Scientist: The target is a bacterial winged helix DNA-binding domain-containing protein: MGTGAVVSHPRHRLDARIHTPVRFSLMAALAATGEAEFKVLRETLEVSESLLSQHVRVLDEAGYVHVRKGYVGKRPRTWLSLTRAGTDAFEEHCEALRVISTTPVGALNEPASEPQGPVPASCDSA

The starting binder is a nanobody: EVQLVESGGGVVQPGRSLRLSCAASGFTISDYLMHWVRQAPGKGLEWIGNITARGNTDYNPSLKSLVTISRDDSTNTLYLQMNSLRAEDTAIYYCARQNSSLFSGDDNPFAHLSWGKGTLVTVSS

A model of the two together, with the target as the first chain:
């Protein structure tokens, strides 16, 4: 994608696959926990099984989550985790949110002349 | 209807470069993880690499220095650039769209793809 002197509004870095309340919450939960069972996520996020399935499908097809199937006894179980691409996408999304939420009107018109130090990867308030 | 149509294959000399195209229709290519996969004669499927919805790429480590995947969202087209082609790169090359594995009991990662028809690349002097 383009680099250099053109500074676009940070909202263009937001990821439409992530930027809904349920999908953001789902990715945040996986980032914090690592791997979680589908059932536990459904309960934690307070959504129906069909709604969670729809959101997981979007993220799975985007390449952001990994689906692991297995059994506990004879009962099929499903676990979810972030892929590396999903982790990176979530961190980039959170950074865009941070910039949007902290940038005064008019401050984006001047490109930074030198980068600041590393930015924390966590998205604590989101 | 989801369709993937590869093009750009043909006969090329060793050491040359070739760029394959994959025209997608029926869906927006930037919403999905997209893959390139190849199958040499008499061999199994070999994953080449992918590009995520966000545009980040990942590659088979054995091919990483020789290939580049890119995407043009305005034409809904996926590309595979191959450099320094060798006889062992002779294969049918497929583009593929990621489908969800959520409802599948099959652990084979190739079972969860929507496939193009493939394009033949023959590397021969």
């Amino acid at each position: 994608m383009g680099t250099g002197a053109v500074v676009s509004h940070p909202r263009h870095r937001l990821d439409a696959r992530i930027h809904t309340p349920v999908r953001f919450s789902l990715m945040a939960a996986l980032a914090a926990t690592g791997e979680a069972e589908f059932k536990v996520l459904r309960e934690t996020l307070e959504v129906s099984e069909s709604l969670l399935s729809q959101h997981v499908r979007v993220l799975d097809e985007a390449g952001y989550v990994h689906v692991r199937k297995g059994y506990v006894g004879k009962r099929p179980r499903t676990w979810l985790s972030l892929t590396r691409a999903g982790t990176d996408a979530f961190e980039e999304h959170c950074e865009a949110l941070r910039v949007i939420s902290t940038t005064p009107v008019g401050a984006l018109n001047e490109p930074a002349s030198e980068p600041q130090g590393p930015v924390p990867a966590s998205c604590d308030s989101a | 209807e989801v369709q993937l149509v590869e093009s750009g294959g043909g006969v090329v000399q060793p050491g040359r470069s070739l760029r394959l195209s994959c025209a997608a229709s029926g869906f927006t290519i930037s919403d999905y993880l997209m893959h390139w996969v190849r199958q040499a004669p008499g061999k199994g499927l070999e994953w080449i690499g992918n590009i995520t919805a966000r545009g980040n790429t990942d590659y088979n480590p054995s091919l990483k220095s020789l290939v580049t995947i890119s995407r043009d969202d305005s034409t809904n087209t996926l590309y595979l650039q191959m450099n320094s082609l060798r006889a062992e790169d002779t294969a049918i090359y497929y583009c593929a769209r990621q489908n969800s594995s959520l409802f599948s009991g099959d652990d084979n990662p190739f079972a969860h793809l929507s496939w193009g028809k493939g394009t033949l690349v023959t590397v021969s002097s």

Where do they meet?

Colleague: The structures and outcomes here are all computed, so read every binding effect as a prediction rather than a measurement. Numbering runs sequentially along each chain, without an antibody scheme.

The binder's CDR3 lies along the target helix bearing S53, V56, R57, D60 and E61, and reaches F38 and the strand residue K69. CDR1 meets target R17, E61 and G63. CDR2 rests against R17 and A62 and extends to the acidic D15 and E92.

Scientist: What's the likely effect of L33A+N99H in the binder?

Colleague: Likely a large loss in binding. In the parent, binder L33 rests on target G63 and shares a backbone hydrogen bond with E61, which N99 only grazes. The variant has no reliable placement. Alanine may remove useful packing, but either replacement could be responsible.

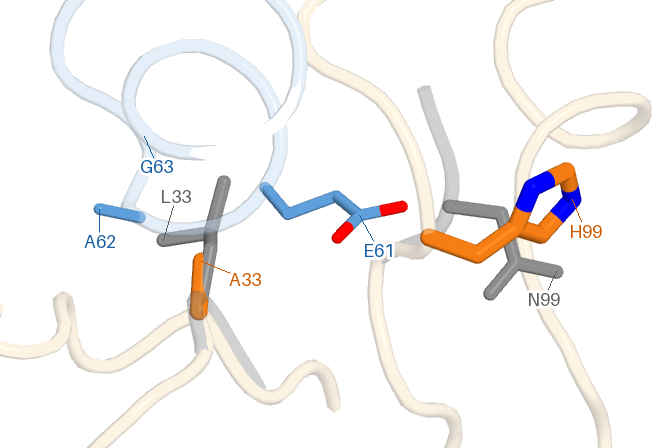
L33A+N99H overlaid on the parent's pose near target E61, A62 and G63, with old side chains gray, new ones orange and target residues blue. Only one of the repeated predictions is pictured each time, with dashes for its possible hydrogen bonds; the discussion ignores those that don't recur across predictions.

Scientist: Say we engineer L102R into the binder. Gain, loss, or no real change?

Colleague: A large predicted loss. Binder L102 nestles against target F38, S53 and V56, with a backbone hydrogen bond to K69. Arginine yields no dependable complex, probably because a long, charged side chain suits this largely nonpolar patch poorly.

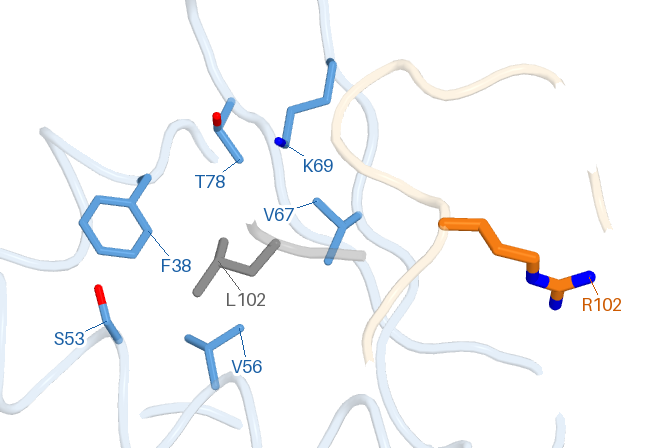
L102R overlaid on the parent's pose near target F38, S53, V56 and K69.

Scientist: Weaker or stronger: the binder with S100Y+S104N?

Colleague: Much weaker, by prediction. Binder S100 fits against target R57, D60 and E61, hydrogen-bonding to both acids, while the S104 backbone bonds to K69. The variant's placement is uncertain. Tyrosine may crowd the helix, though its effect isn't separated from asparagine's.

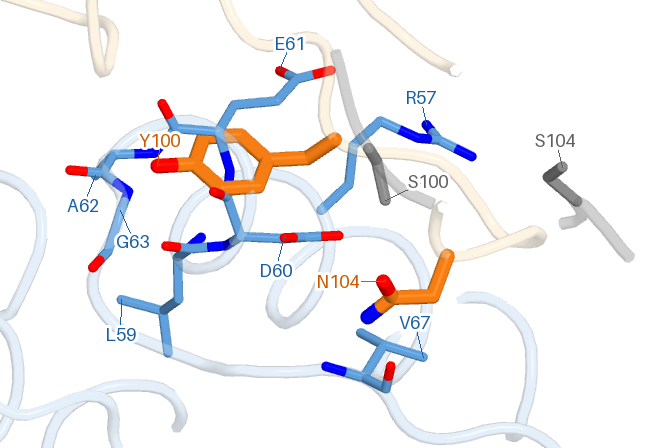
S100Y+S104N overlaid on the parent's pose near target R57, D60 and E61.

Scientist: In the computational model, does L33R+S101G tighten or loosen the complex?

Colleague: It loosens it greatly, leaving no trustworthy arrangement. Arginine puts charge where leucine lies against target G63. Glycine could in principle keep S101's backbone bonds to target D60 and K69, but may make the loop too flexible.

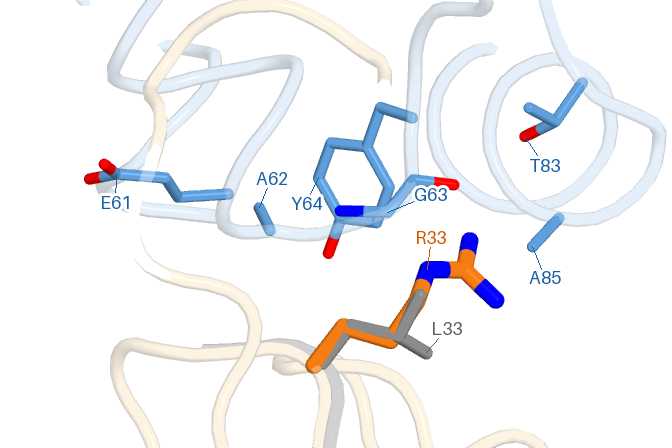
L33R overlaid on the parent's pose near target E61, G63 and Y64.

Scientist: Any binding penalty from L102I+S104I?

Colleague: Yes, a heavy predicted penalty. Both replacements introduce branching next to the backbone, at positions whose backbones bond to target K69. Position 102 stays hydrophobic, however, and without a reliable complex I can't say which replacement does the damage.

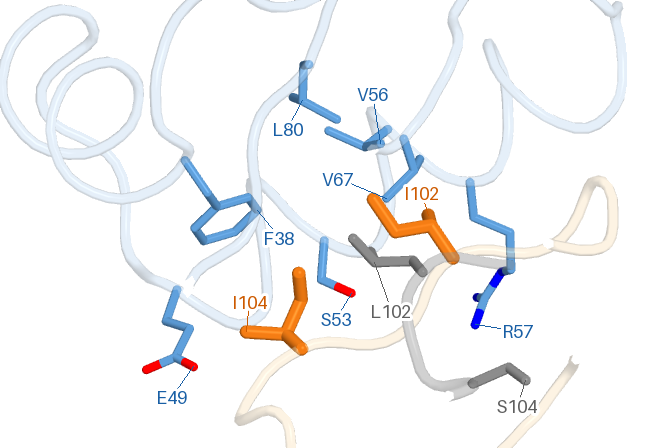
L102I+S104I with target F38, S53, V56 and R57.

Scientist: What's the likely effect of Y32H+N99S?

Colleague: Likely a large loss. Binder Y32 leans on target E61, and N99 brushes the same residue. The smaller side chains might support that contact less well, but the variant's position is too uncertain to tell.

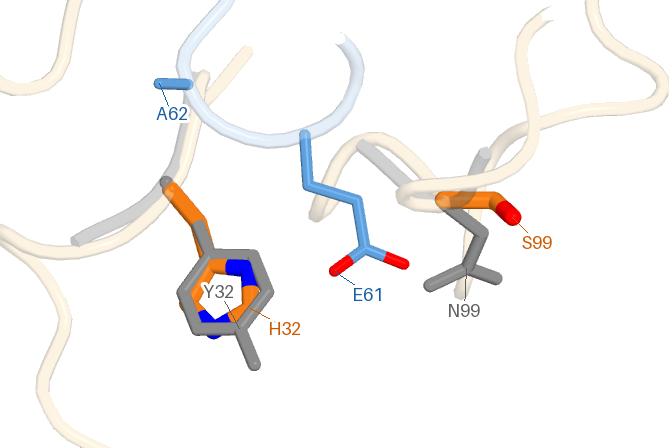
Y32H+N99S overlaid on the parent's pose near target E61 and A62.

Scientist: Say we introduce S100G+S101G. Gain, loss, or no real change?

Colleague: A steep predicted loss, with no settled binding position. These serines tie CDR3 to target D60, E61 and K69 through hydrogen bonds. Consecutive glycines remove the hydroxyls and free the backbone, plausibly making the bound shape harder to hold.

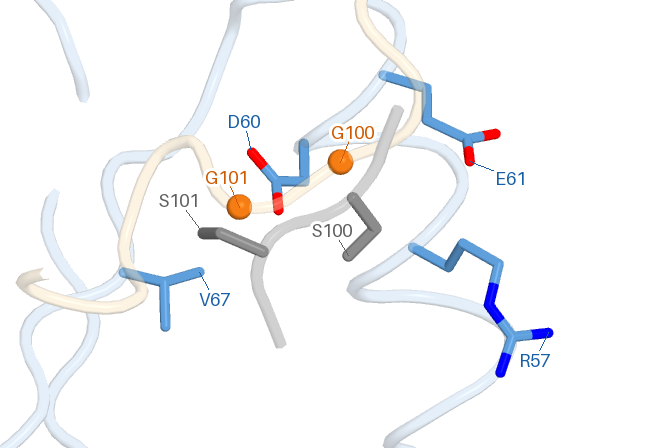
S100G+S101G overlaid on the parent's pose near target R57, D60 and E61.

Scientist: Weaker or stronger: the binder with Q98R?

Colleague: Stronger, by prediction. Glutamine simply rests against target E61. Arginine keeps that contact and reaches D60 to form a salt bridge, while binder S101 gains a hydrogen bond to D60. A long, positive side chain appears to complement this acidic stretch. This variant becomes the parent.

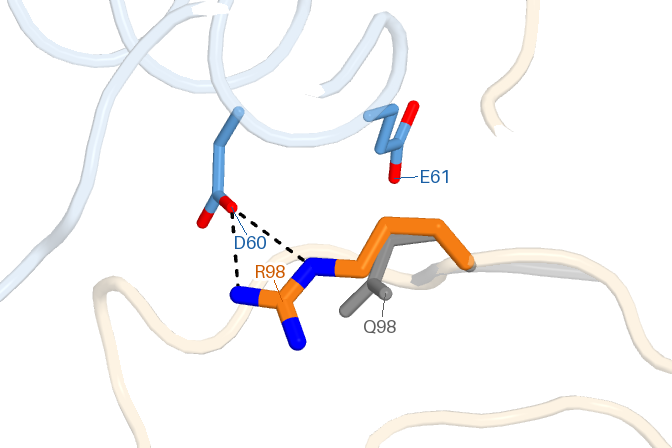
Q98R with target D60 and E61.

Scientist: In the model, does adding R54F+S100D tighten or loosen the complex?

Colleague: It loosens it sharply, and no credible pose emerges. Binder R54 forms salt bridges with target D15 and E92 and hydrogen-bonds to the R13 backbone, none of which a phenyl ring can do. Aspartate at 100 also brings negative charge beside target D60 and E61. Either could explain the loss.

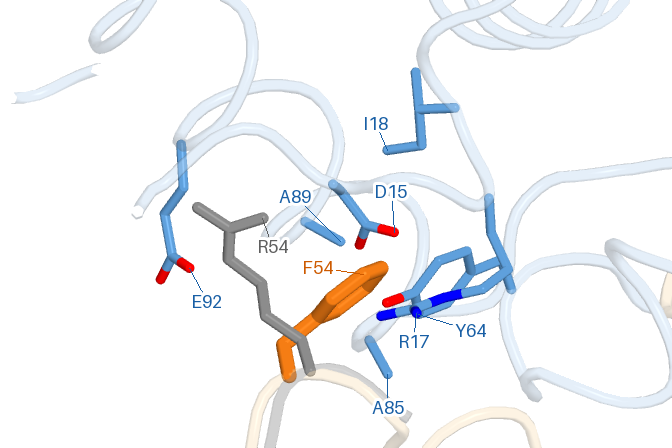
R54F overlaid on the parent's pose near target D15, Y64, A89 and E92.

Scientist: Any binding penalty from S101I+F103T?

Colleague: Yes, a large one is predicted. Binder position 101 trades hydrogen bonds with target D60 for packing against V67 and K69. Threonine loses F103's light touch on S53, R57 and K69, and binder S104 loses its bond to K69. New CDR2 packing against target A85 and Y64 apparently can't compensate.

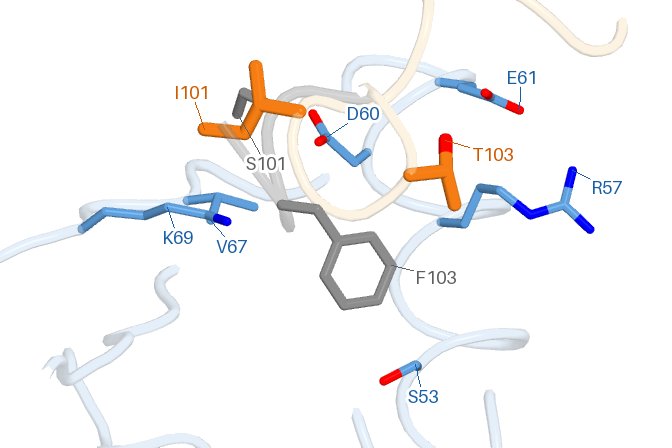
S101I+F103T with target S53, R57, D60, V67 and K69.

Scientist: What's the likely effect of L102I+G105D?

Colleague: Likely a gain in binding. Isoleucine keeps leucine's contacts and adds target R57. Binder D105 just skims target Y71, where glycine has no consistent contact. Elsewhere, binder R54 gains packing against Y64, while S101 loses a hydrogen bond to D60.

Neither replacement earns sole credit, and both join Q98R in the parent. Since isoleucine is tolerated here, S104I looks the likelier culprit in L102I+S104I, although the backgrounds differ.

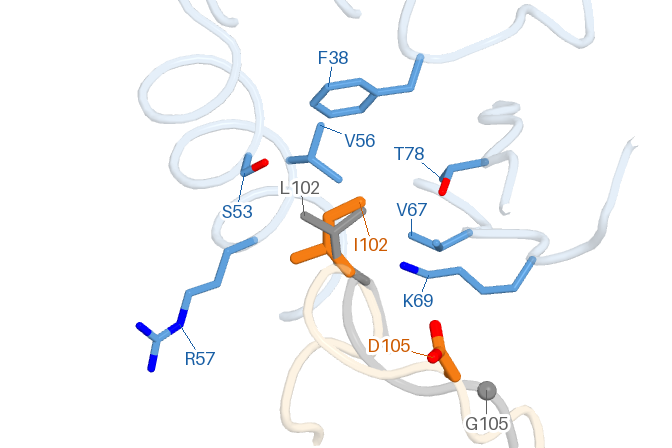
L102I+G105D with target F38, V56, R57 and K69.

Scientist: Say we engineer in I102Q. Gain, loss, or no real change?

Colleague: A large computed loss. Glutamine hydrogen-bonds to target S53 and touches V56 and V67, but gives up F38 and R57. Binder S100 and F103 also lose packing against the helix. Together with L102R, this suggests that nonpolar fit matters more here than extra hydrogen bonds.

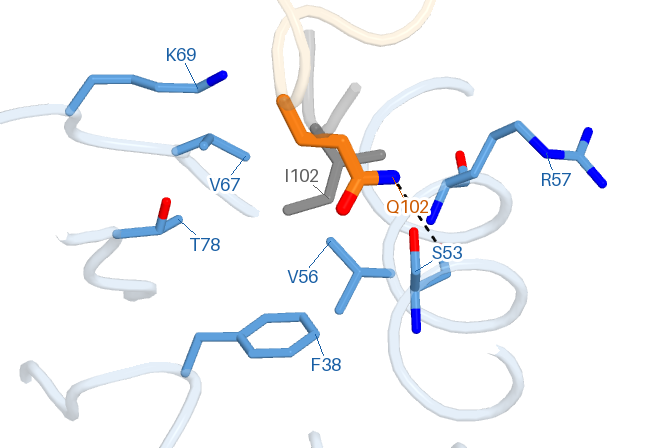
I102Q with target F38, S53, V56, R57 and V67.

Scientist: Weaker or stronger: the binder with D31W+L33I?

Colleague: Far weaker in the model. Tryptophan exchanges D31's salt bridge with target R17 for packing against A16, R17 and V58 and a backbone bond to A62. Isoleucine keeps L33's contacts and adds A62. Meanwhile, binder A53 loses its backbone bond to A62, and R54 its links to R13 and D15. The CDR1 replacements may be displacing CDR2.

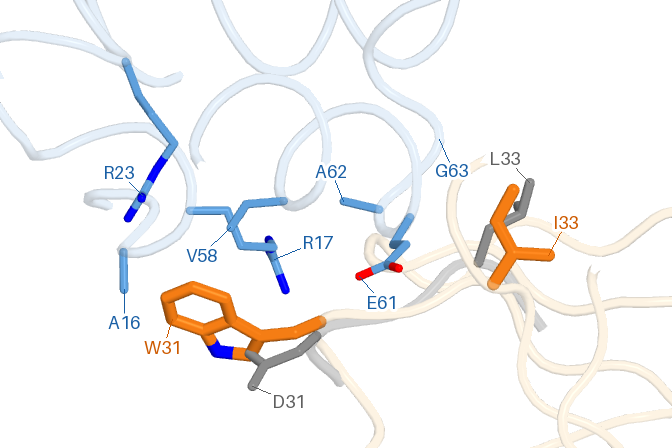
D31W+L33I with target A16, R17, V58, A62 and G63.

Scientist: Does A53L tighten or loosen the modelled complex?

Colleague: It loosens it greatly. Binder A53 tucks against target R17 and A62, close enough for a backbone hydrogen bond with A62. Leucine leaves no convincing placement, which suggests its side chain extends too far for the space.

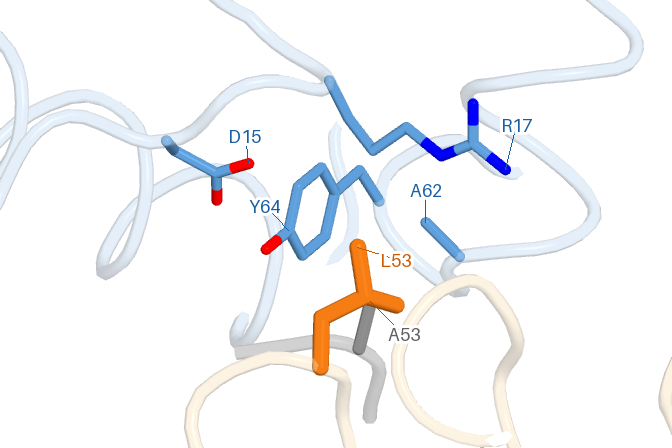
A53L overlaid on the parent's pose near target R17, A62 and Y64.

Scientist: Any binding penalty from Y32L?

Colleague: Yes, a severe predicted penalty. Leucine still touches target E61, and binder R97 even gains a salt bridge there. However, binder A53 loses its hold on A62, and R54 its backbone bond to Y64. Tyrosine may help position the neighbouring loops, though the contact at 32 alone doesn't explain the result.

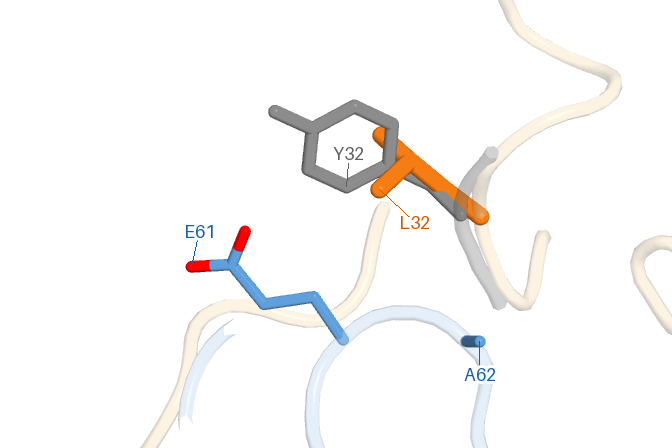
Y32L with target E61 and A62.

Scientist: What's the likely effect of A53P+N99V?

Colleague: Likely a gain in binding. Proline gives up alanine's backbone bond to target A62, but still fits against R17 and A62 and adds Y64. Valine, like asparagine, only grazes E61. Binder D105 gains a salt bridge with K69, while R54 loses contact with Y64 and I102 with S53. Proline's compact ring may stiffen CDR2 without crowding it, but valine could contribute too. Both are kept.

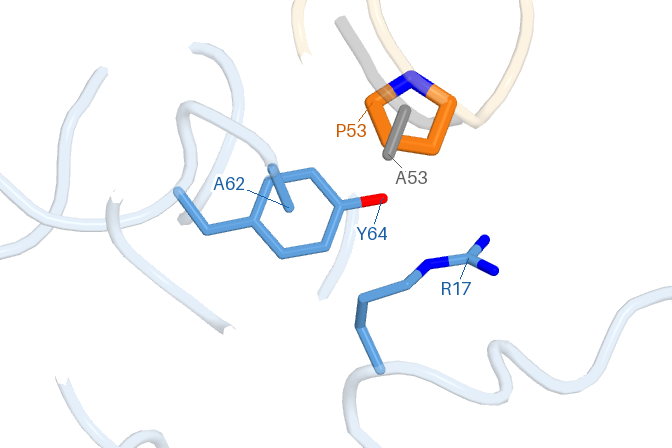
A53P with target R17, A62 and Y64.

Scientist: Which design is best overall?

Colleague: The one carrying A53P+Q98R+N99V+L102I+G105D. It has a confidently modelled interface and is predicted to bind far better than the start. Its sequence is: EVQLVESGGGVVQPGRSLRLSCAASGFTISDYLMHWVRQAPGKGLEWIGNITPRGNTDYNPSLKSLVTISRDDSTNTLYLQMNSLRAEDTAIYYCARRVSSIFSDDDNPFAHLSWGKGTLVTVSS

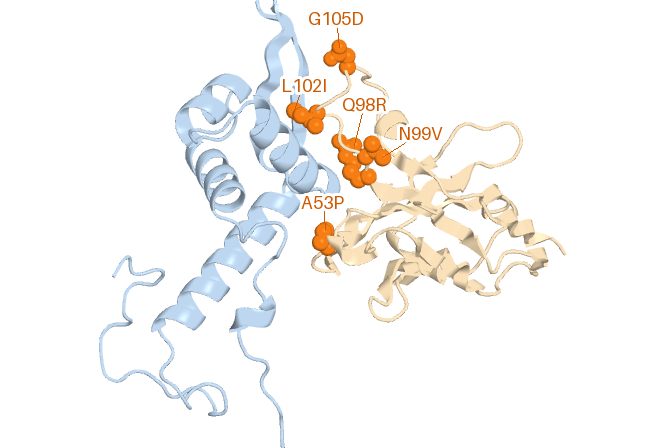
The whole final complex, with the target pale blue, the binder pale orange and side chains that differ from the start as orange spheres.

Scientist: So what does this target want from a binder?

Colleague: The predictions favor matched charges alongside a small hydrophobic patch. Arginine at binder position 98 pairs with target D60, and leucine or isoleucine at 102 covers F38 and V56. Those preferences rest partly on single replacements. Evidence for the other charge pairs comes from contacts and combined replacements: binder R54 with target D15 and E92, binder D31 with R17, and binder D105 with K69.

They also favor compact alanine or proline at binder position 53 and tyrosine at 32. More tentatively, they favor keeping L33 and the serines at 100, 101 and 104, which hydrogen-bond to target D60, E61 and K69.

They argue against arginine or glutamine at 102, a long side chain at 53, and bulk, negative charge or glycine at 100 and 101. Extra local contacts can come with weaker predicted binding, so judge each replacement by what happens across the whole interface.